# Editing a minibinder against a bacterial UPF0489 domain-containing protein

Target sequence: MDYYKGFFIDKPVGNNVFSYDKRKQKNIYVPPLKEGNIEDVKVGKNIVFSEVEDGIEINALGLEYFIKYSFGEKDIYIFDNHNHAFYFWIKSLKRGKFKRGIKLVHIDQHKDMREPDDYIKDIDDLENVFKYTNFNLNVGNFIRPALELGVFSDVIILDNLSSFSLDIDEEFVLDIDLDIFSEDMNYIDYDLKIDKIKELIDKSNVVTIATSPFFIEQNYAINVLNEIFKKI

Starting binder: MSRASSRWRRLLRENPRLARLFRRLKQRLGFSKEDELKFRRFVFEFRKEYGKGASLKPLLYEYLERFYGSADFADEFFR

The predicted pose of the binder on its target:
Amino acid sequence: MDYYKGFFIDKPVGNNVFSYDKRKQKNIYVPPLKEGNIEDVKVGKNIVFSEVEDGIEINALGLEYFIKYSFGEKDIYIFDNHNHAFYFWIKSLKRGKFKRGIKLVHIDQHKDMREPDDYIKDIDDLENVFKYTNFNLNVGNFIRPALELGVFSDVIILDNLSSFSLDIDEEFVLDIDLDIFSEDMNYIDYDLKIDKIKELIDKSNVVTIATSPFFIEQNYAINVLNEIFKKI
Amino acid sequence: MSRASSRWRRLLRENPRLARLFRRLKQRLGFSKEDELKFRRFVFEFRKEYGKGASLKPLLYEYLERFYGSADFADEFFR
Repeated sequence: MDYYKGFFIDKPVGNNVFSYDKRKQKNIYVPPLKEGNIEDVKVGKNIVFSEVEDGIEINALGLEYFIKYSFGEKDIYIFDNHNHAFYFWIKSLKRGKFKRGIKLVHIDQHKDMREPDDYIKDIDDLENVFKYTNFNLNVGNFIRPALELGVFSDVIILDNLSSFSLDIDEEFVLDIDLDIFSEDMNYIDYDLKIDKIKELIDKSNVVTIATSPFFIEQNYAINVLNEIFKKI
Repeated sequence: MSRASSRWRRLLRENPRLARLFRRLKQRLGFSKEDELKFRRFVFEFRKEYGKGASLKPLLYEYLERFYGSADFADEFFR
């Protein structure tokens, strides 16, 4: 069991900041982590992201559980809101899964490299990292702290047709936002995205995958996830 | 089946030129998810004020001035 035990955020912090004063839904859920496989990834019952759009409150369900899926030397973390990647990167670093200064390969329609309000001082205490991830970071600002800490030396972003053609021949941590499969990104061929993602997963020992509620429909995101891990 | 699909996705489907502008903005300006939420809100507010048929050029100029402090490079999105 991890610090992710299932809890609510009811203050305007973390991912709960967006349009907080305008929403009737004042809390959001953070699902628990469990070890499992891809088939264990399911839409949950609780709202994990809430926003007001054109005067209408939109409440997005997330996952029932975050899943750690491990085989061989590979650890794969699957979660809903993308900022949780920061916690799992630090946890993996502290467990010796990669060395400081590795490259990050980031597959996302967003770059999510805005500066957070505050930078974490150190990563010695994993509980402090957990609190920082959930109460200080949001879905748009979780990469900068990892760069500032020297966890990653650089970020290679795959977000367009040209960048999906890049050959990556160095060691990397792979970070995938499934919203790359949203309708907004249909101009990049579906099979091209699937094939590239499968290739990169094979080359990486630490993979973080966000289902990104609100930015992509969760049943579709889970269907894409199952296609990515489908064996031929 | 975009059940959680926002009014945003419907808007983009109905307005291909806006969809293209949005895509190019995300690339050029390096949108975070937060930047996208701000842009969505701005577009809906702009359309309420100036109507659903409002031109994209004034929309982009106002957006860039308000959120980036300058619209000097706005014209590159219309070439």

Every structure and outcome here is a model's prediction, not an experimental measurement.

## Mutant 1: W8R/K33S/F44R

The starting binder is the first reference. Its W8 grazes target E53, and F44 rests against target E53 and D54. K33, in helix 3, forms salt bridges with target D108, D112 and D177, hydrogen-bonds to H82 and lies against H110, V139 and F215.

The mutant is predicted to bind far worse, and the model cannot place it confidently. Serine has neither the reach nor the charge to satisfy that acidic pocket, making K33S the likeliest cause, though the other edits may contribute.

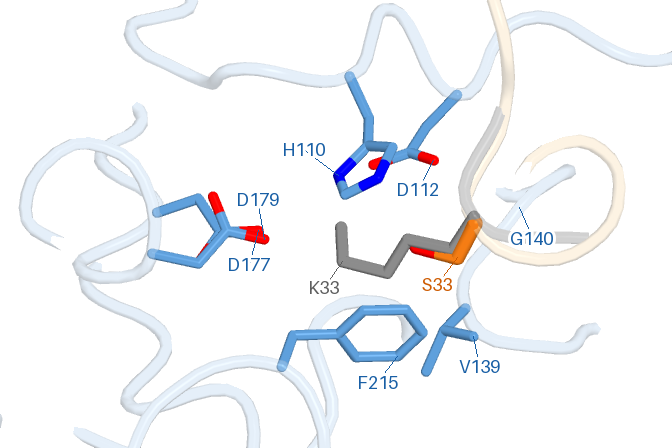
K33S near target H110, D112, D177 and D179, with the mutant overlaid on the reference pose (old side chain gray, new orange, target blue). Only one of the repeated predictions is pictured each time, with dashes for its possible hydrogen bonds; the discussion ignores those that don't recur across predictions.

## Mutant 2: M1L/R7K/F31N

Binder M1 brushes target E217, while R7 contacts target I56 and pairs with D54. F31, in a loop, makes a backbone hydrogen bond with target K111.

The predicted effect is strongly negative, and no reliable pose emerges. Lysine keeps the charge and asparagine could keep the backbone bond, so the old contacts offer no clear explanation. The reference stays.

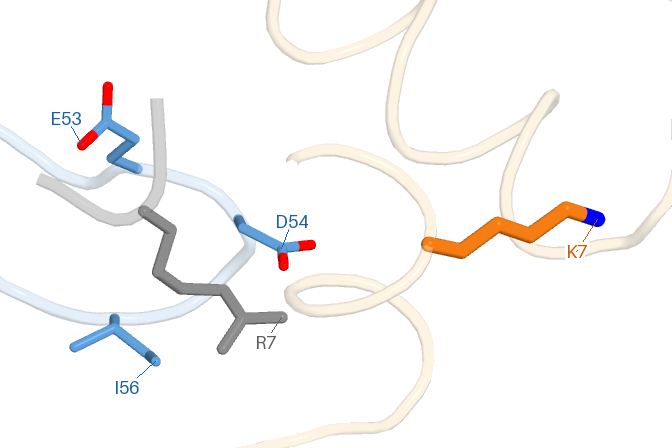
R7K near target E53, D54 and I56, with the mutant overlaid on the reference pose.

## Mutant 3: E36G

Binder E36, in helix 3, hydrogen-bonds to target H110 and leans on both H110 and F215, despite the nearby negative charge of D184.

This edit is predicted to diminish binding and is dropped. G36 makes no lasting contact, and binder R9 loses its salt bridge to target D184. The lost interactions apparently outweigh any relief from repulsion, and glycine may also loosen the helix.

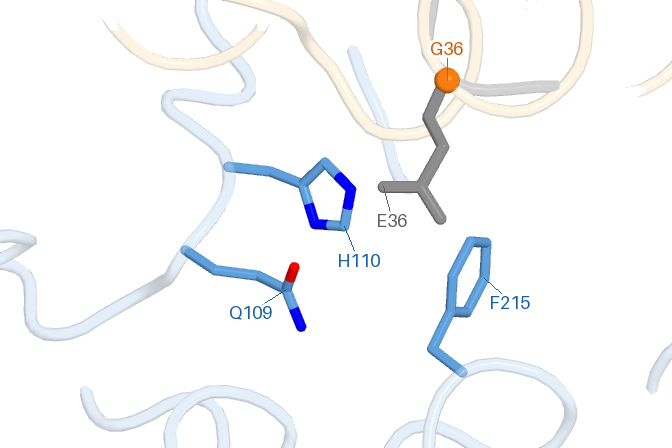
E36G beside target Q109, H110 and F215.

## Mutant 4: R41I

Binder R41, in helix 3, forms a salt bridge with target E51.

Replacing it is predicted to be harmless but no help, so the reference stands. I41 only skims target E51, V52 and E53, while binder R40 settles against E53. The salt bridge seems dispensable, or else the new packing offsets its loss.

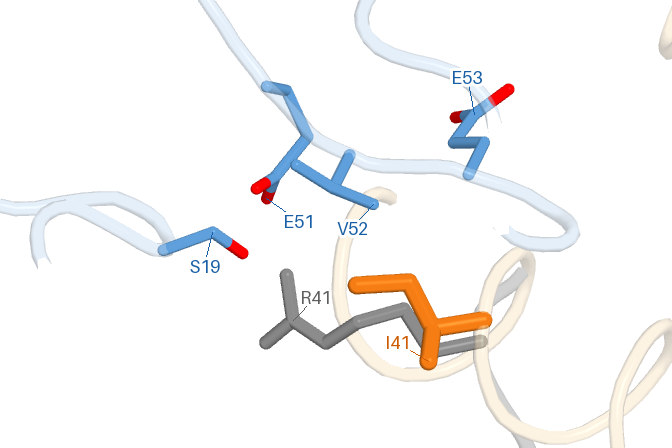
R41I with target S19, E51, V52 and E53.

## Mutant 5: R7P/L37I

Binder R7 reaches target D54 and I56 from the start of helix 1. L37, in helix 3, sits in an aromatic patch made of target F18, F49, F214 and F215.

The pair is predicted to boost binding and becomes the reference. P7 gives up the salt bridge and nestles against target E53, I56 and I58, while I37 keeps the aromatic contacts and adds E51. Binder W8 and R41 gain hydrogen bonds to target E53 and S19, respectively, and R9 loses one to F215. Proline suits a helix's first turn and isoleucine a nonpolar patch, so either edit could be responsible.

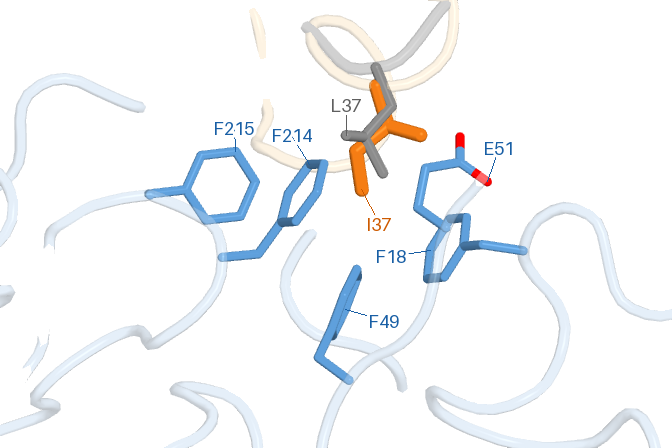
L37I among target F18, F49, E51, F214 and F215.

## Mutant 6: A4I/F44M/E45D

Binder A4 has no persistent partner, F44 lies against target E53 and D54, and E45 just reaches target K22.

By the score, the mutant is level with the reference, and it is set aside. I4 meets target F215, I216 and E217, M44 retains only D54, and D45 has no regular contact. The gains and losses may cancel, or each may matter little.

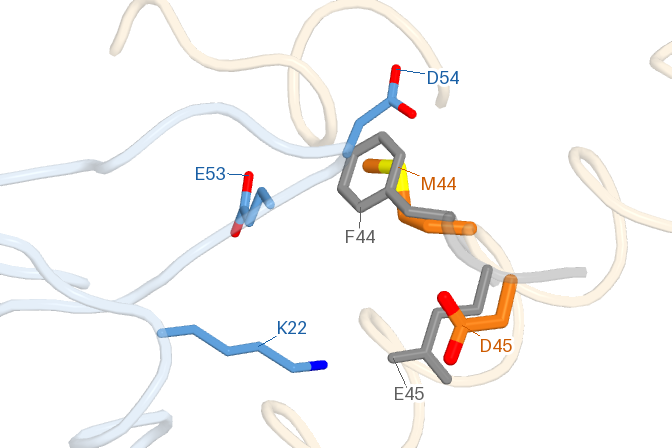
F44M and E45D near target K22, E53 and D54.

## Mutant 7: R13Y/F31S/R40H

Binder R13 pairs with target E183, and F31 bonds to the backbone of target K111. R40 forms a salt bridge with target E53 and touches F214.

These edits are predicted to be harmful and are discarded. Y13 finds no stable partner, S31 keeps the backbone bond, and H40 touches E53 and F214 without a salt bridge. The binder's N-terminus gains contacts, but I37 loses target F215 and F44 loses E53. Removing positive charges that face acidic residues is a plausible cause, though no edit is isolated.

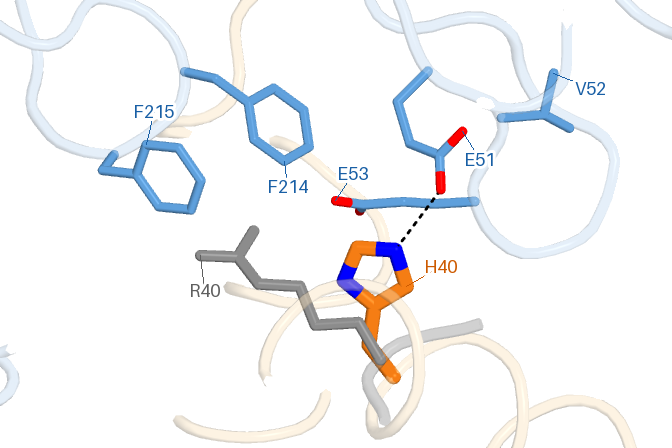
R40H beside target E51, E53, F214 and F215.

## Mutant 8: R9M

Binder R9, in helix 1, makes salt bridges with target E183 and D184.

The predicted effect is neutral, leaving the reference in place. M9 and binder R13 both rest on E183, and binder E36 no longer sits close to D184. Added packing and reduced repulsion may make up for the lost charge pairing.

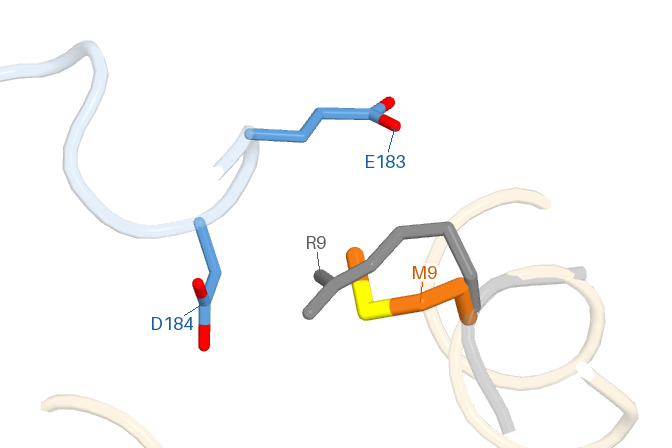
R9M next to target E183 and D184.

## Mutant 9: R3P

Binder R3, in the N-terminal loop, makes only glancing contact with target E183 and E217.

With this single edit the binder is predicted to bind better, and it becomes the reference. P3 tucks against target I58, A60 and F214. Binder M1 now lies along target I56 and I58 and makes a backbone hydrogen bond with E57. Proline's nonpolar ring fits this surface, and its rigidity probably helps hold the tail against the target's strand.

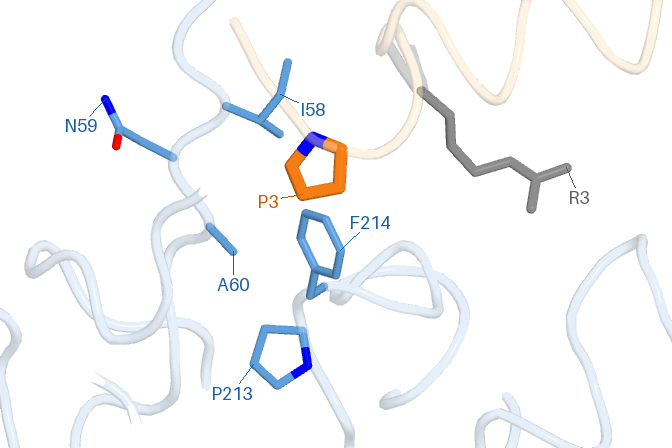
R3P near target I58, A60, P213 and F214, with the old binder overlaid on the new pose.

## Mutant 10: E34R

Binder E34, early in helix 3, contacts target F18, R114 and N138, and hydrogen-bonds to N138.

The charge reversal is inferior by the score and is not kept. R34 retains only F18. Although much of the site is acidic, this position faces target R114, which likely repels an incoming arginine.

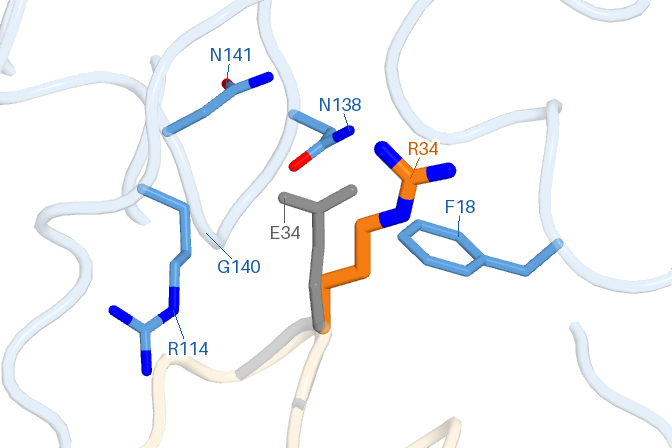
E34R with target F18, R114, N138 and N141.

## Mutant 11: F22Y/E36D/F44V

Binder F22, in helix 2, brushes target D184. E36 engages target H110 and F215 near D184, and F44 covers target E53 and D54.

Predicted binding is about unchanged, so the reference holds. Y22 rests on D184, and V44 keeps only D54. D36 preserves the H110 hydrogen bond and F215 contact without crowding D184. Binder I37 and R40 gain contacts while A4, S6 and P7 lose some, perhaps evening out the result.

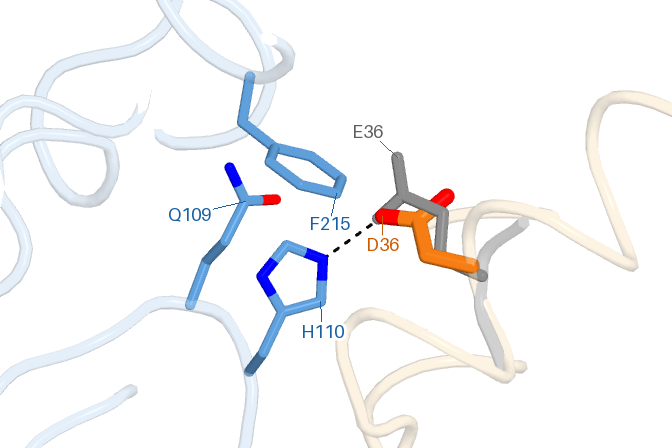
E36D near target Q109, H110 and F215.

## Mutant 12: E36D/F44V/K48A

Binder E36 and F44 start with the same partners as before, and K48, further along helix 3, now scarcely reaches target D54.

The combination is predicted to be harmless, with no gain to carry forward. D36 again holds H110 and F215, V44 touches E53 and D54, and A48 grazes D54. Binder Q27 gains hydrogen bonds to target D159 and N160, while K26 loses its salt bridge to D184. Neither the ring at 44 nor the charge at 48 appears essential.

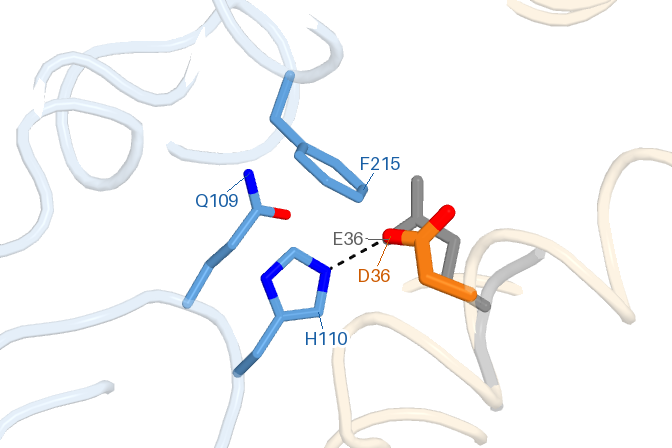
E36D alongside target Q109, H110 and F215.

## Mutant 13: F22Y

Binder F22 sits at the margin of the interface, lightly touching target D184.

The mutant is neither superior nor inferior by the score, and F22 stays. Y22 touches D184 just as lightly, suggesting that its hydroxyl finds nothing useful to bond with.

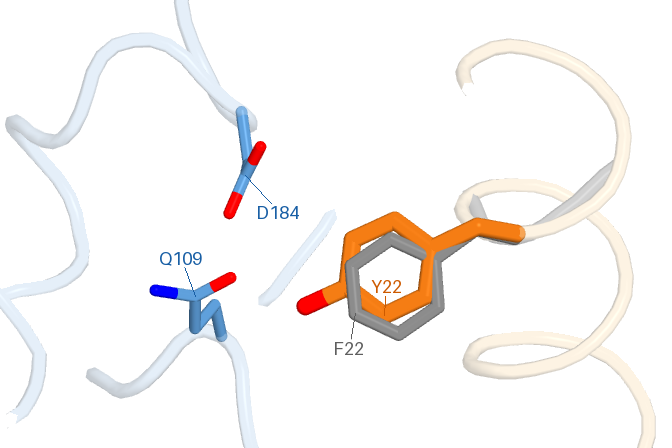
F22Y near target Q109 and D184.

## Mutant 14: P7Y/K33F/F44K

Binder P7 contacts target E53, D54 and I56, and F44 also meets E53 and D54. K33 occupies the pocket formed around target D108, D112 and D177.

This mutant is predicted to bind much worse and is rejected, with no trustworthy pose to inspect. Like serine, phenylalanine cannot neutralize the pocket's carboxylates, which again points to K33. However, both mutants lacking K33 also put a positive charge at 44, and this one removes P7, so the cause remains an inference.

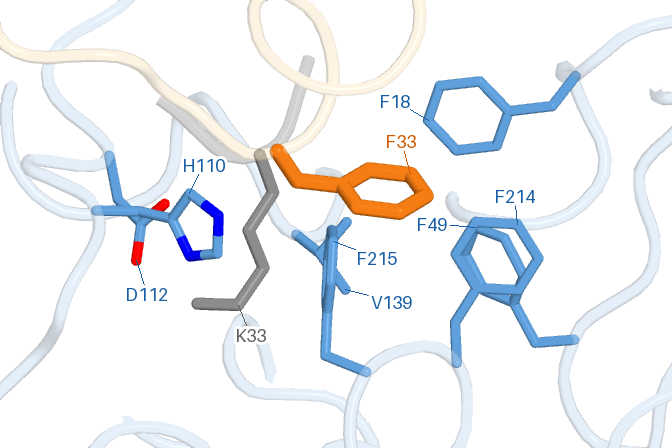
K33F near target H110, D112, V139 and F215, with the mutant overlaid on the reference pose.

## Mutant 15: L12V/G30D/E36D

Binder L12 grazes target D184, and G30, in the loop before helix 3, grazes target K111. E36 bonds to target H110, close to D184.

The predicted effect is positive, and all three edits enter the reference. D30 leans on K111 and forms a salt bridge with it, D36 keeps H110 and F215, and V12 remains peripheral. Binder Q27 bonds to target D159 and N160, while R40 loses F214. Since E36D and the Q27 bonds appeared earlier without a net gain, the new salt bridge is the most plausible contributor, though G30D is not tested alone.

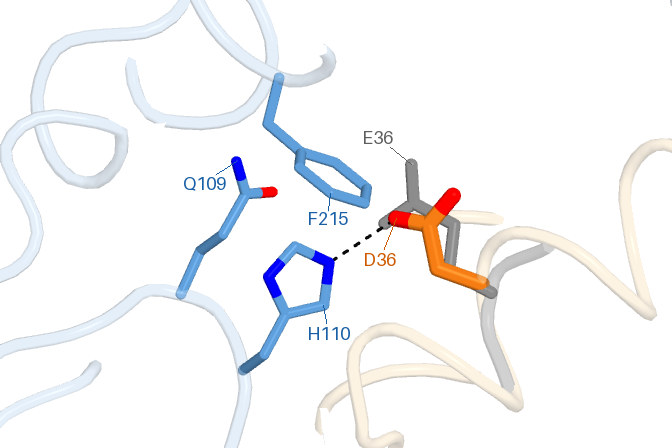
E36D with target Q109, H110 and F215.

## Mutant 16: A19L/F44V

Binder A19, in helix 2, has no consistent target contact, and F44 rests on target E53 and D54.

The edits are predicted to leave binding much as it is and are not adopted. L19 reaches target D184, and V44 keeps both partners. Binder R9 and R23 gain polar contacts around target E183 to N186, but A4, S6 and P7 lose contacts, so the changes may balance.

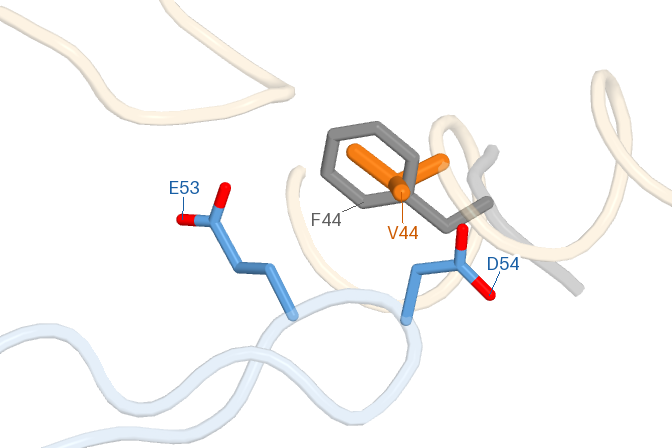
F44V against target E53 and D54.

## Mutant 17: S2P

Binder S2, in the N-terminal loop, only skims target I58 and N59.

The edit is predicted to be neither helpful nor harmful, and S2 stays. P2 makes the same faint contacts. Unlike P3, it finds no nonpolar surface to settle into, which may explain the difference.

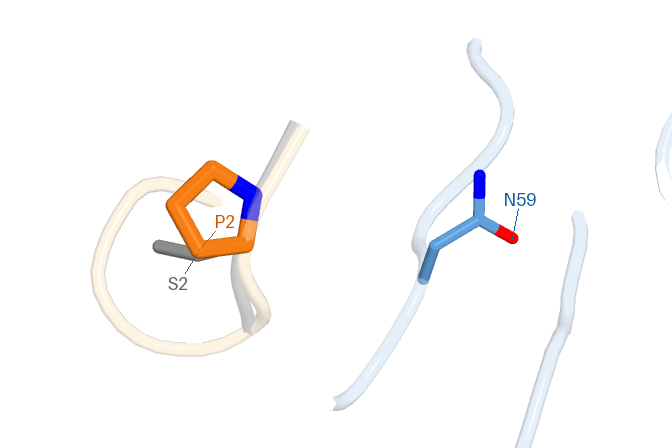
S2P beside target N59.

## The final design: R3P/R7P/L12V/G30D/E36D/L37I

The best design is mutant 15. It is predicted to bind far better than the start, and its modelled interface is confident.

Final binder: MSPASSPWRRLVRENPRLARLFRRLKQRLDFSKEDDIKFRRFVFEFRKEYGKGASLKPLLYEYLERFYGSADFADEFFR

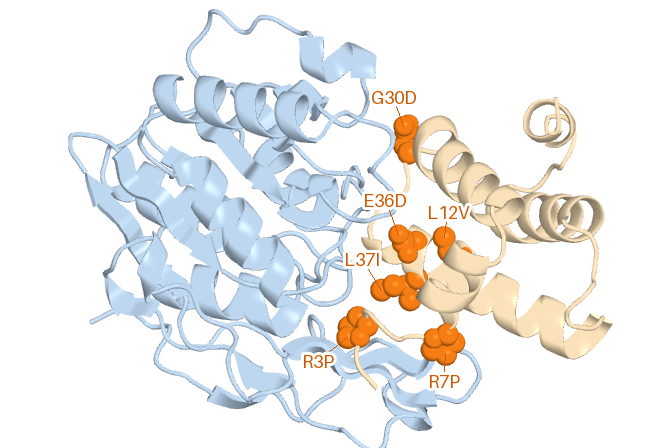
The final complex, with the target pale blue, the binder pale orange and side chains that differ from the start as orange spheres.

## What this target wants from a binder

The predictions favor an interface centered on binder helix 3. Position 33 appears to need lysine's reach and positive charge for target D108, D112 and D177. Position 34 prefers glutamate to arginine beside target R114 and N138. Position 36 accepts either acidic residue as a partner for target H110, and position 37 suits leucine or isoleucine against the target's phenylalanines.

Around this core, the predictions favor proline at binder position 3, against target I58, A60 and F214. Proline at 7, by target I56, and aspartate at 30, facing target K111, also belong to improved designs, though each arrives with other edits. Binder R13 and R40 are worth keeping opposite target E183 and E53, on less direct evidence.

Binder positions 2, 9, 22, 41 and 48 tolerate the substitutions tried, and 44 accepts methionine or valine. The changes to avoid are arginine at 34, glycine at 36 and, most likely, loss of K33. Positive charge at 44 and the combination M1L/R7K/F31N also warrant caution.